User: The target is a sigma-70 family RNA polymerase sigma factor from Clostridium, possibly just one domain of it.

Target sequence: MRKYELIKTTKNLLENISNMREQLKNELELIPKIQKVKINILFRILNNLDSEHQQLIAYKHFEKKKYSEIAVLLRVDARTITRRLNKIYLKVGRLIYGFEDELVDMLDEALLN

Starting minibinder sequence: SKEEIREEFSELRKYQKEKKVLVLKIIVEKYGHTDPEKALELIERVKKAFVKHSKEILELEEEMLEKEEEEEEEE

Here is the predicted structure of the unmutated complex.
């Protein structure tokens, strides 16, 4: 699986922060148990990031700022913001989805070749 | 709490082990008879990936437990 797909998947998950909180509060257990566990671990990872990375996640996903707005606030180029966020998404994505992603890649290779 | 952390990571490890077993079964069914050298190659890749990711998950759990313990000591 390409790094881009991990970044994209992790970014999409984070875009729904309010939905993740609601899912955790729902005691009806409508979501699979493993998904609830992964969401809990996601929040632990986010809370353990250093302050610079937490600020980036907060600006982008909690405050819903555009890349250009974040770039102005931090006095850096917008491409730098994108690169820094993608690095966070890749790190988080590898921890949460990385094994499953490698298994899919191995199965795709085996079944097509 | 530490108990919650341990339970969450235990469930993640259990899930990943189940996925490993499932994929190994698929490989053996697909190639075990017709191309055993390919099957062995894929099995080793799956095992290696499992070990790598298990180590990362264990290290993350230890980090989270250390952080939880530090918060308790500050009181």
């Amino acid at each position: 699986m390409r790094k881009y797909e991990l970044i994209k998947t992790t970014k999409n998950l984070l875009e729904n922060i309010s939905n993740m909180r609601e899912q955790l509060k729902n005691e009806l257990e409508l979501i699979p148990k493993i998904q609830k566990v992964k969401i809990n671990i996601l929040f632990r990872i986010l809370n353990n990031l250093d302050s610079e990375h937490q600020q980036l996640i907060a600006y982008k996903h909690f405050e819903k700022k555009k890349y250009s707005e974040i770039a102005v606030l931090l006095r850096v180029d917008a491409r730098t913001i994108t690169r820094r966020l993608n690095k966070i998404y890749l790190k988080v994505g590898r921890l949460i989805y990385g094994f499953e992603d490698e298994l899919v890649d191995m199965l795709d290779e085996a079944l097509l070749n | 709490s530490k108990e919650e952390i341990r339970e969450e990571f235990s469930e993640l490890r259990k899930y990943q082990k189940e996925k490993k077993v499932l994929v190994l079964k698929i490989i053996v069914e697909k190639y075990g008879h017709t191309d055993p050298e390919k099957a062995l190659e894929l099995i080793e890749r799956v095992k290696k990936a499992f070990v790598k990711h298990s180590k990362e998950i264990l290290e993350l759990e230890e980090e989270m437990l250390e952080k939880e313990e530090e918060e308790e000591e500050e009181e």

All structures and outcomes here come from computation, and none is measured experimentally.

Say we engineer E8T into the binder. Is the prediction a gain, a loss or no real change in binding?

Expert: A large loss, so the starting design remains the baseline. E8, in the binder's first helix, forms a salt bridge with target R44, hydrogen-bonds to N40 and rests against I41. The variant cannot be placed reliably on the target. Threonine is short and uncharged, so losing the pairing with R44 is a plausible cause.

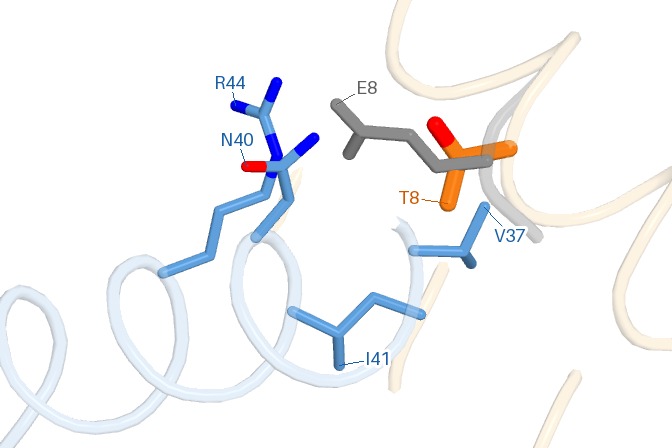
E8T overlaid on the earlier pose near target N40, I41 and R44, with the old side chain gray, the new one orange and target residues blue. Here and below, any dashes link polar atoms that lie close in one sampled model; the description keeps to bonds found in a majority of the models.

User: Does Y31F improve predicted recognition of the target?

Expert: Yes, and it becomes the baseline. Y31, at the end of the first helix, hydrogen-bonds to the backbone of target A110. Phenylalanine gives up that bond but keeps the ring against A110. The binder's K38 now bonds to that backbone, and both it and binder L42 touch A110. Removing the hydroxyl may let these neighbors close in.

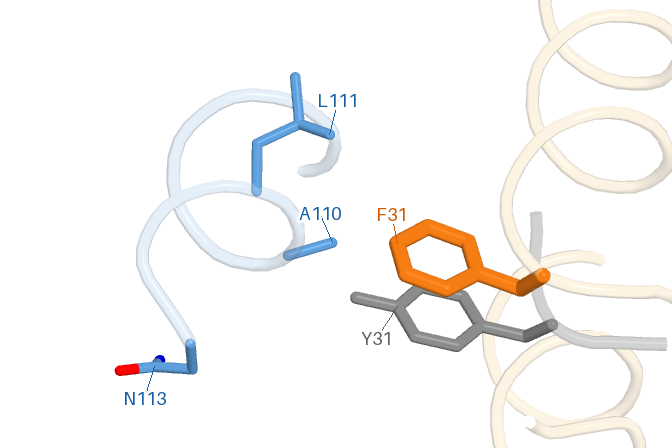
Y31F beside target A110, L111 and N113.

User: Suppose we introduce Q16N and E63K. What happens to predicted binding?

Expert: Probably little, and neither is kept. In the first helix, the shorter amide of N16 still meets target F99. In the second, K63 lies against target N48, which E63 only grazes. Neither glutamate nor lysine has a charged partner here, which may explain the tolerance.

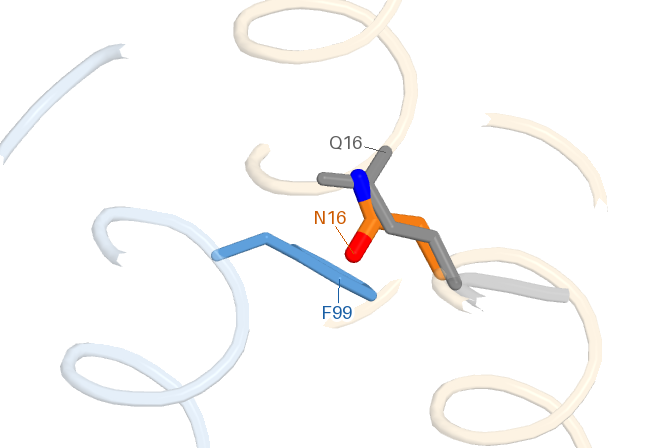
Q16N beside target F99.

User: For the K52H variant, which way does predicted binding move?

Expert: Neither way, so the baseline stands. K52, in the second helix, forms a salt bridge with target E102, while the shorter, mostly neutral histidine makes no lasting contact. That bridge appears dispensable.

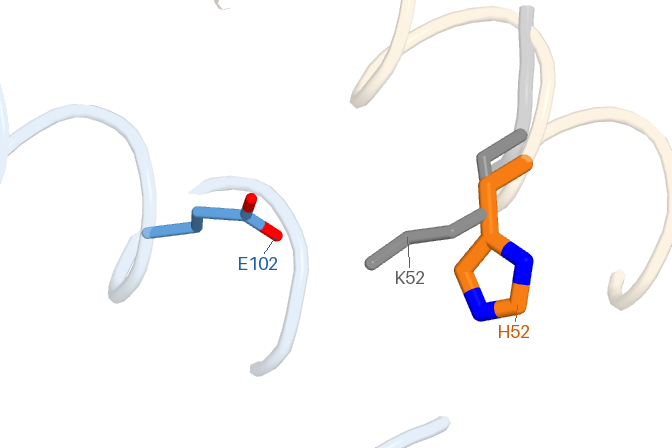
K52H near target E102.

User: In short, what is the expected effect of F9W, Q16T, V23L and M64A together?

Expert: Much weaker binding is expected, and the set is dropped. In the baseline, F9 touches target I41, Q16 touches F99, V23 meets L103 and L107, and M64 meets R44 and N48. The variant has no dependable binding position. Larger side chains at 9 and 23 could crowd the interface and alanine could leave a gap, but no single substitution can be blamed.

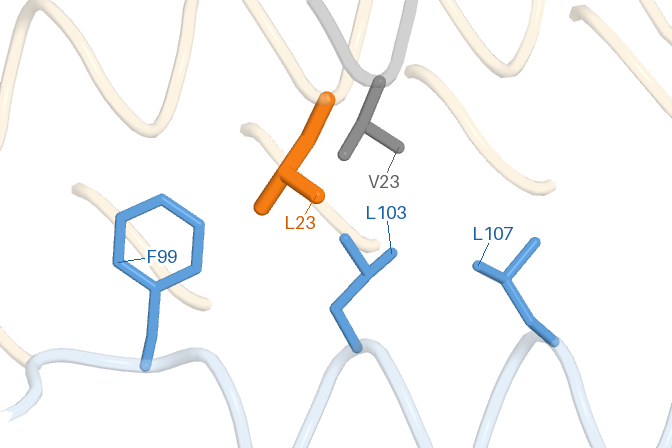
V23L among target F99, L103 and L107.

User: Say we make F9R, E11D, I26L and R45K. Predicted gain, loss or no real change?

Expert: A large loss, and none carries forward. How this variant would sit is uncertain. F9R puts a charge where a ring covers hydrophobic target I41. E11D and R45K alter the reach of side chains paired with target K33 and E109, respectively, while I26L reshapes a faint contact with target L107. The charge beside I41 is a suspect, though it is not tested alone.

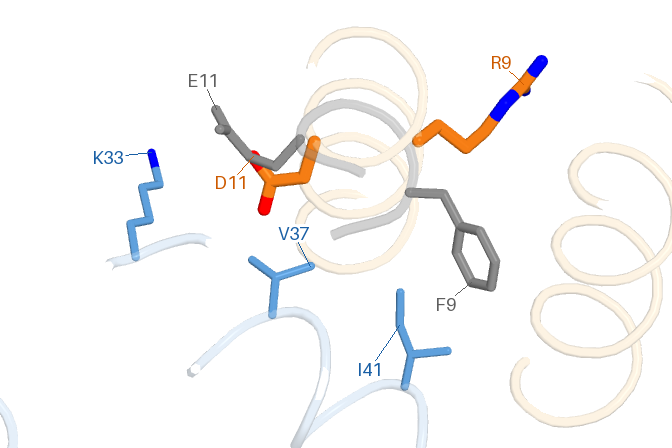
E11D and F9R overlaid on the earlier pose beside target K33, V37 and I41.

User: Do Q16N, H33E, F50L and H53A improve predicted recognition?

Expert: No, it worsens, and the baseline stays. N16, L50 and A53 all still touch target F99, and binder loop position 33 has no stable contact before or after. Alanine loses the contact H53 makes with target G98 and its hydrogen bond to E102. Binder K52 also loses its bridge to E102, although binder E4 gains one to target R44. The loosened hold on E102 may contribute.

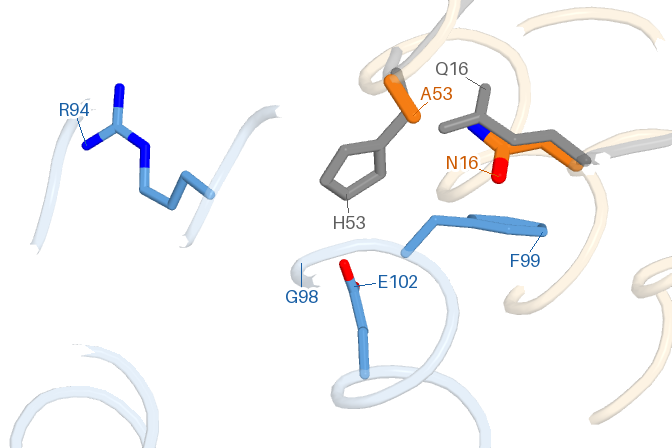
H53A and Q16N near target R94, G98, F99 and E102.

User: Suppose F9Y and V46F go in. What happens to predicted binding?

Expert: It probably weakens sharply, so both are discarded. F9 lies against target I41, and V46, in the second helix, against L103. The variant yields no trustworthy complex. A hydroxyl may suit the first hydrophobic site poorly, or a ring may overfill the second.

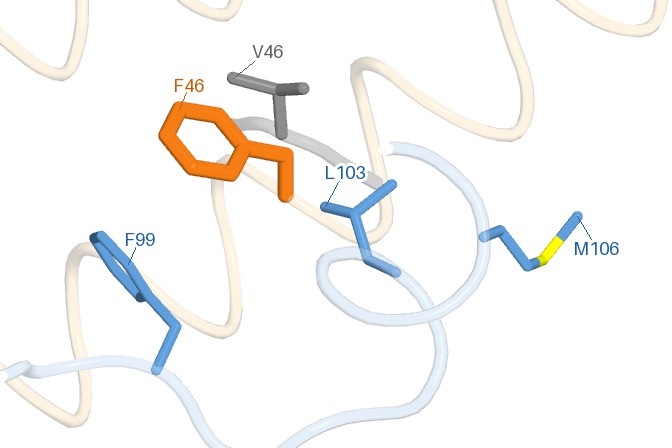
V46F near target F99, L103 and M106.

User: For the Y15I and Q16V variant, what is the direction of predicted binding?

Expert: Steeply downward, leaving the baseline as it is. Y15 spans target I34 and E100, with Q16 next door against F99. No convincing arrangement emerges for the variant. Both replacements branch close to the backbone and have no polar tip, so they may lack the reach and chemistry this patch suits.

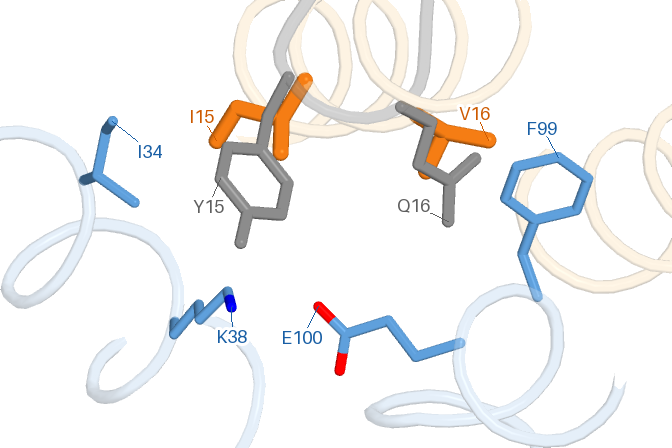
Y15I and Q16V near target I34, K38, F99 and E100.

User: What effect is expected from Q16N with E56P?

Expert: Enhanced binding is expected, and both join the baseline. N16 keeps the contact with target F99. E56, in the second helix, has no persistent partner, whereas proline sits against target L95. That hydrophobic contact is a plausible benefit, although proline can also bend a helix and is not tested without Q16N.

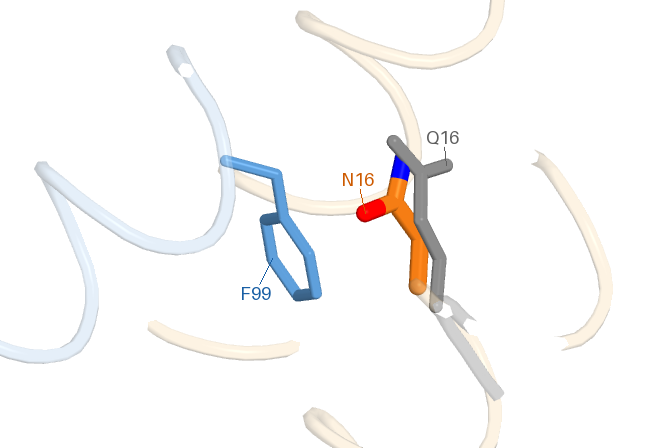
Q16N next to target F99.

User: Say we add N16M, F31I, A49F and F50W. Is a gain, a loss or no real change predicted?

Expert: A loss, so the set is left out. M16 and W50 still meet target F99, and F49 adds M106 to alanine's contacts with F99 and E102. However, I31 only skims target A110, where F31 covers both A110 and L111. Either that reduced coverage or the extra bulk around F99 could be responsible.

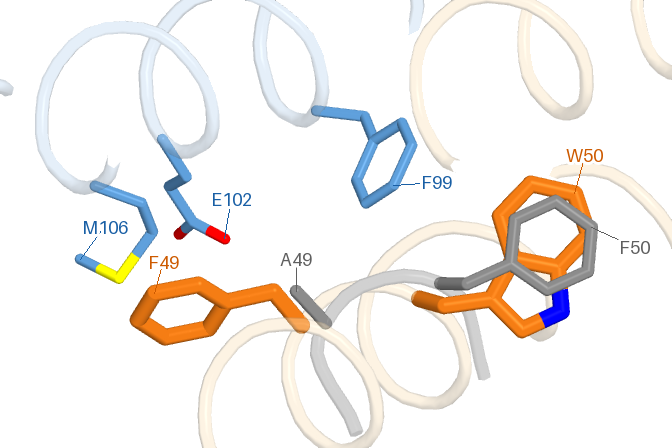
A49F and F50W beside target F99, E102 and M106.

User: Do E8D and Y15H give better predicted recognition?

Expert: No, it is about the same, and neither is adopted. D8 retains the salt bridge to target R44 and hydrogen-bonds to N40. H15 touches target I34 and bonds to E100, as tyrosine does. Both replacements are smaller but seem to preserve the useful chemistry.

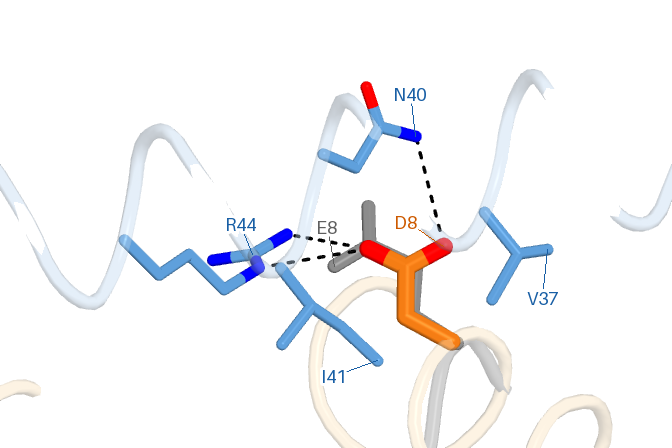
E8D among target V37, N40, I41 and R44.

User: Suppose E8D goes in alone. What happens to predicted binding?

Expert: Probably very little, so E8 stays. Aspartate again pairs with target R44, bonds to N40 and touches I41. Set beside E8T, this suggests that the negative charge matters more than side-chain length.

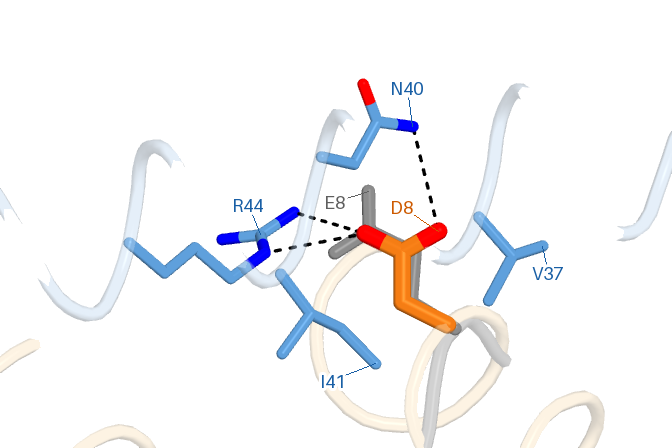
E8D alone beside target N40, I41 and R44.

User: For the R45A and F50D variant, does predicted binding go up or down?

Expert: It stays about level, and the baseline holds. In the second helix, A45 still touches target M106 but loses arginine's bridge to E109. D50 remains against target F99 despite swapping a ring for a charge. Neither the bridge nor the ring seems essential.

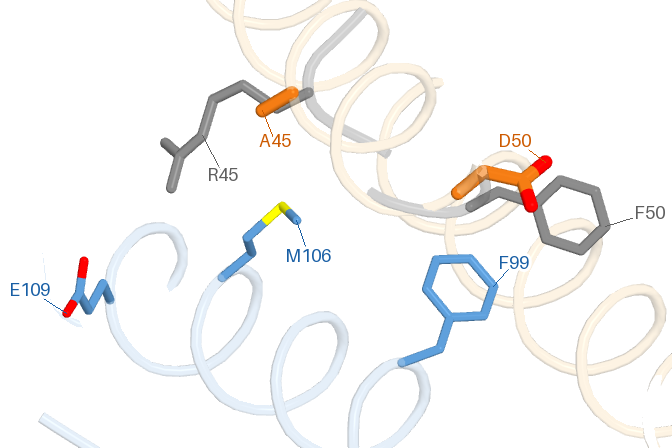
R45A and F50D near target F99, M106 and E109.

User: And the expected effect of F50A?

Expert: No real effect on binding is expected, and F50 is retained. Even alanine touches target F99. Several other binder residues surround that ring, which may explain why size matters little here.

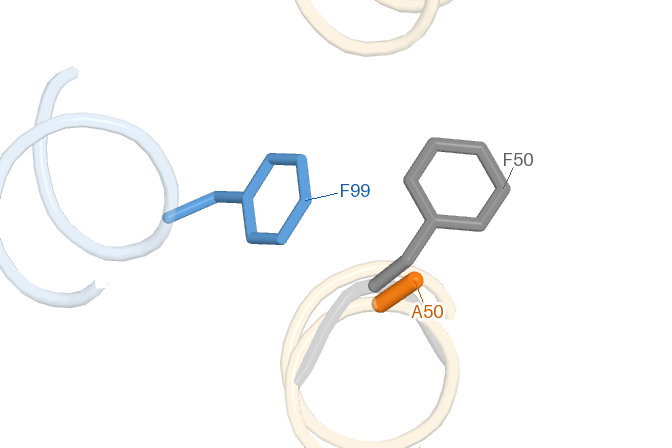
F50A beside target F99.

User: Say we try H53M. Predicted gain, loss or no real change?

Expert: A large loss, so H53 stays. Methionine still lies against target G98 and F99 but cannot replace the hydrogen bond to E102. Binder K52 also loses its bridge to E102, and binder K30 its contact with target L111. Since K52H is tolerated, the missing polar ring at 53 is a likelier cause than the lost bridge.

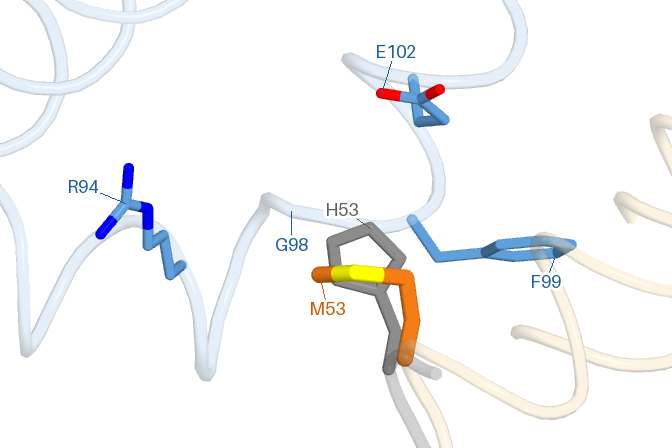
H53M near target R94, G98, F99 and E102.

User: Do V23G, I57L, E63K and M64F improve predicted recognition?

Expert: Yes, and all four enter the baseline. F64 adds target I45 to methionine's contacts with R44 and N48, and L57 settles against target L95, which isoleucine hardly reaches. G23 largely withdraws from target L103 and L107, while binder I27 now meets L107. K63 gives up a hydrogen bond to target N48. Better hydrophobic coverage may outweigh those losses, but the credit belongs to the set.

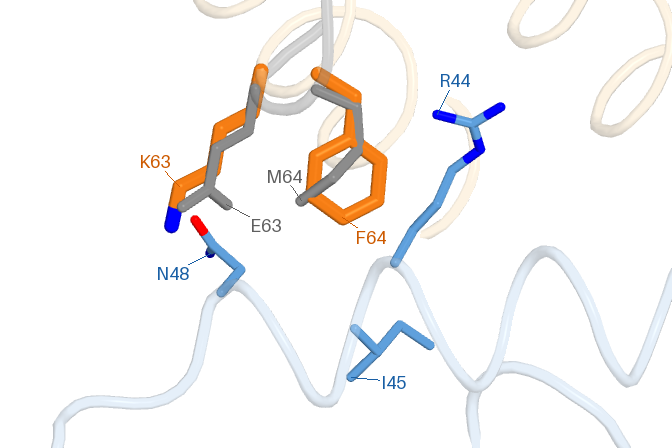
M64F and E63K beside target R44, I45 and N48.

User: Suppose we introduce H53Y. What happens to predicted binding?

Expert: Probably little, so histidine remains. Tyrosine loses a hydrogen bond to the backbone of target G98 but still covers G98 and F99 and bonds to E102. Binder K19 also gains a bridge to target E100. Given the results with alanine and methionine, a ring that can bond to E102 seems to suit this position.

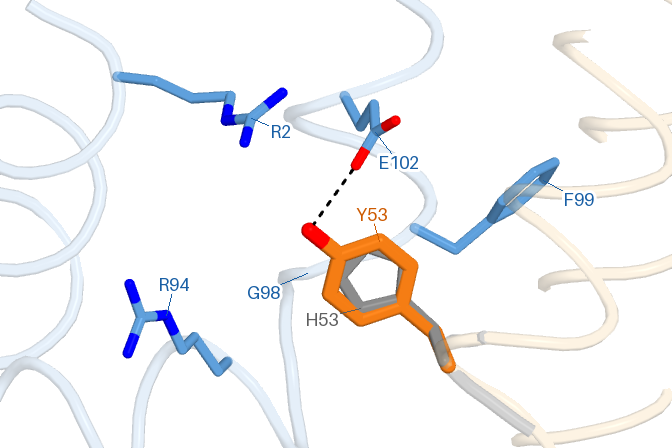
H53Y near target G98, F99 and E102.

User: Which design comes out best, and what does this target want?

Expert: The best carries Q16N, V23G, Y31F, E56P, I57L, E63K and M64F. It is predicted to bind far better than the start, with a confidently modelled interface.

Final sequence: SKEEIREEFSELRKYNKEKKVLGLKIIVEKFGHTDPEKALELIERVKKAFVKHSKPLLELEEKFLEKEEEEEEEE

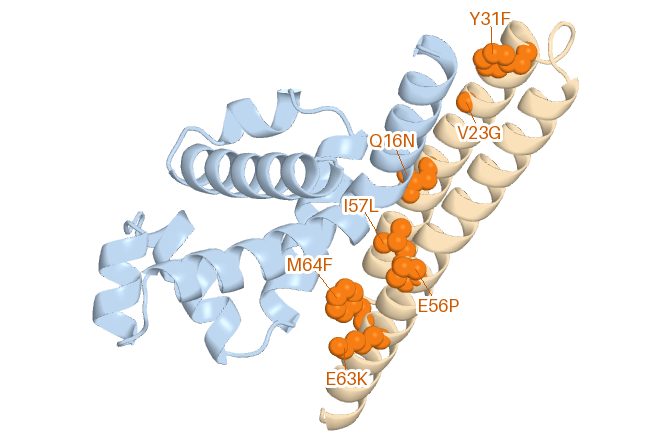
The final complex, with the target pale blue, the binder pale orange and side chains that differ from the start as orange spheres.

The predictions favor hydrophobic coverage held in place by a few polar contacts. Binder position 8 suits an acid facing target R44, and 53 a hydrogen-bonding ring facing E102. At 15, tyrosine or histidine can span target I34 and E100. Phenylalanine suits 31, against target A110 and L111. The favored combinations also place L57 against target L95 and F64 against I45, and include P56, though their separate contributions are unknown.

Binder position 50 and the salt bridges from 45 and 52 look forgiving. The predictions argue against threonine at 8 and methionine at 53. More tentatively, since the evidence comes from combined substitutions, they favor keeping F9 against target I41 and avoiding extra bulk at binder positions 23, 46 and 49.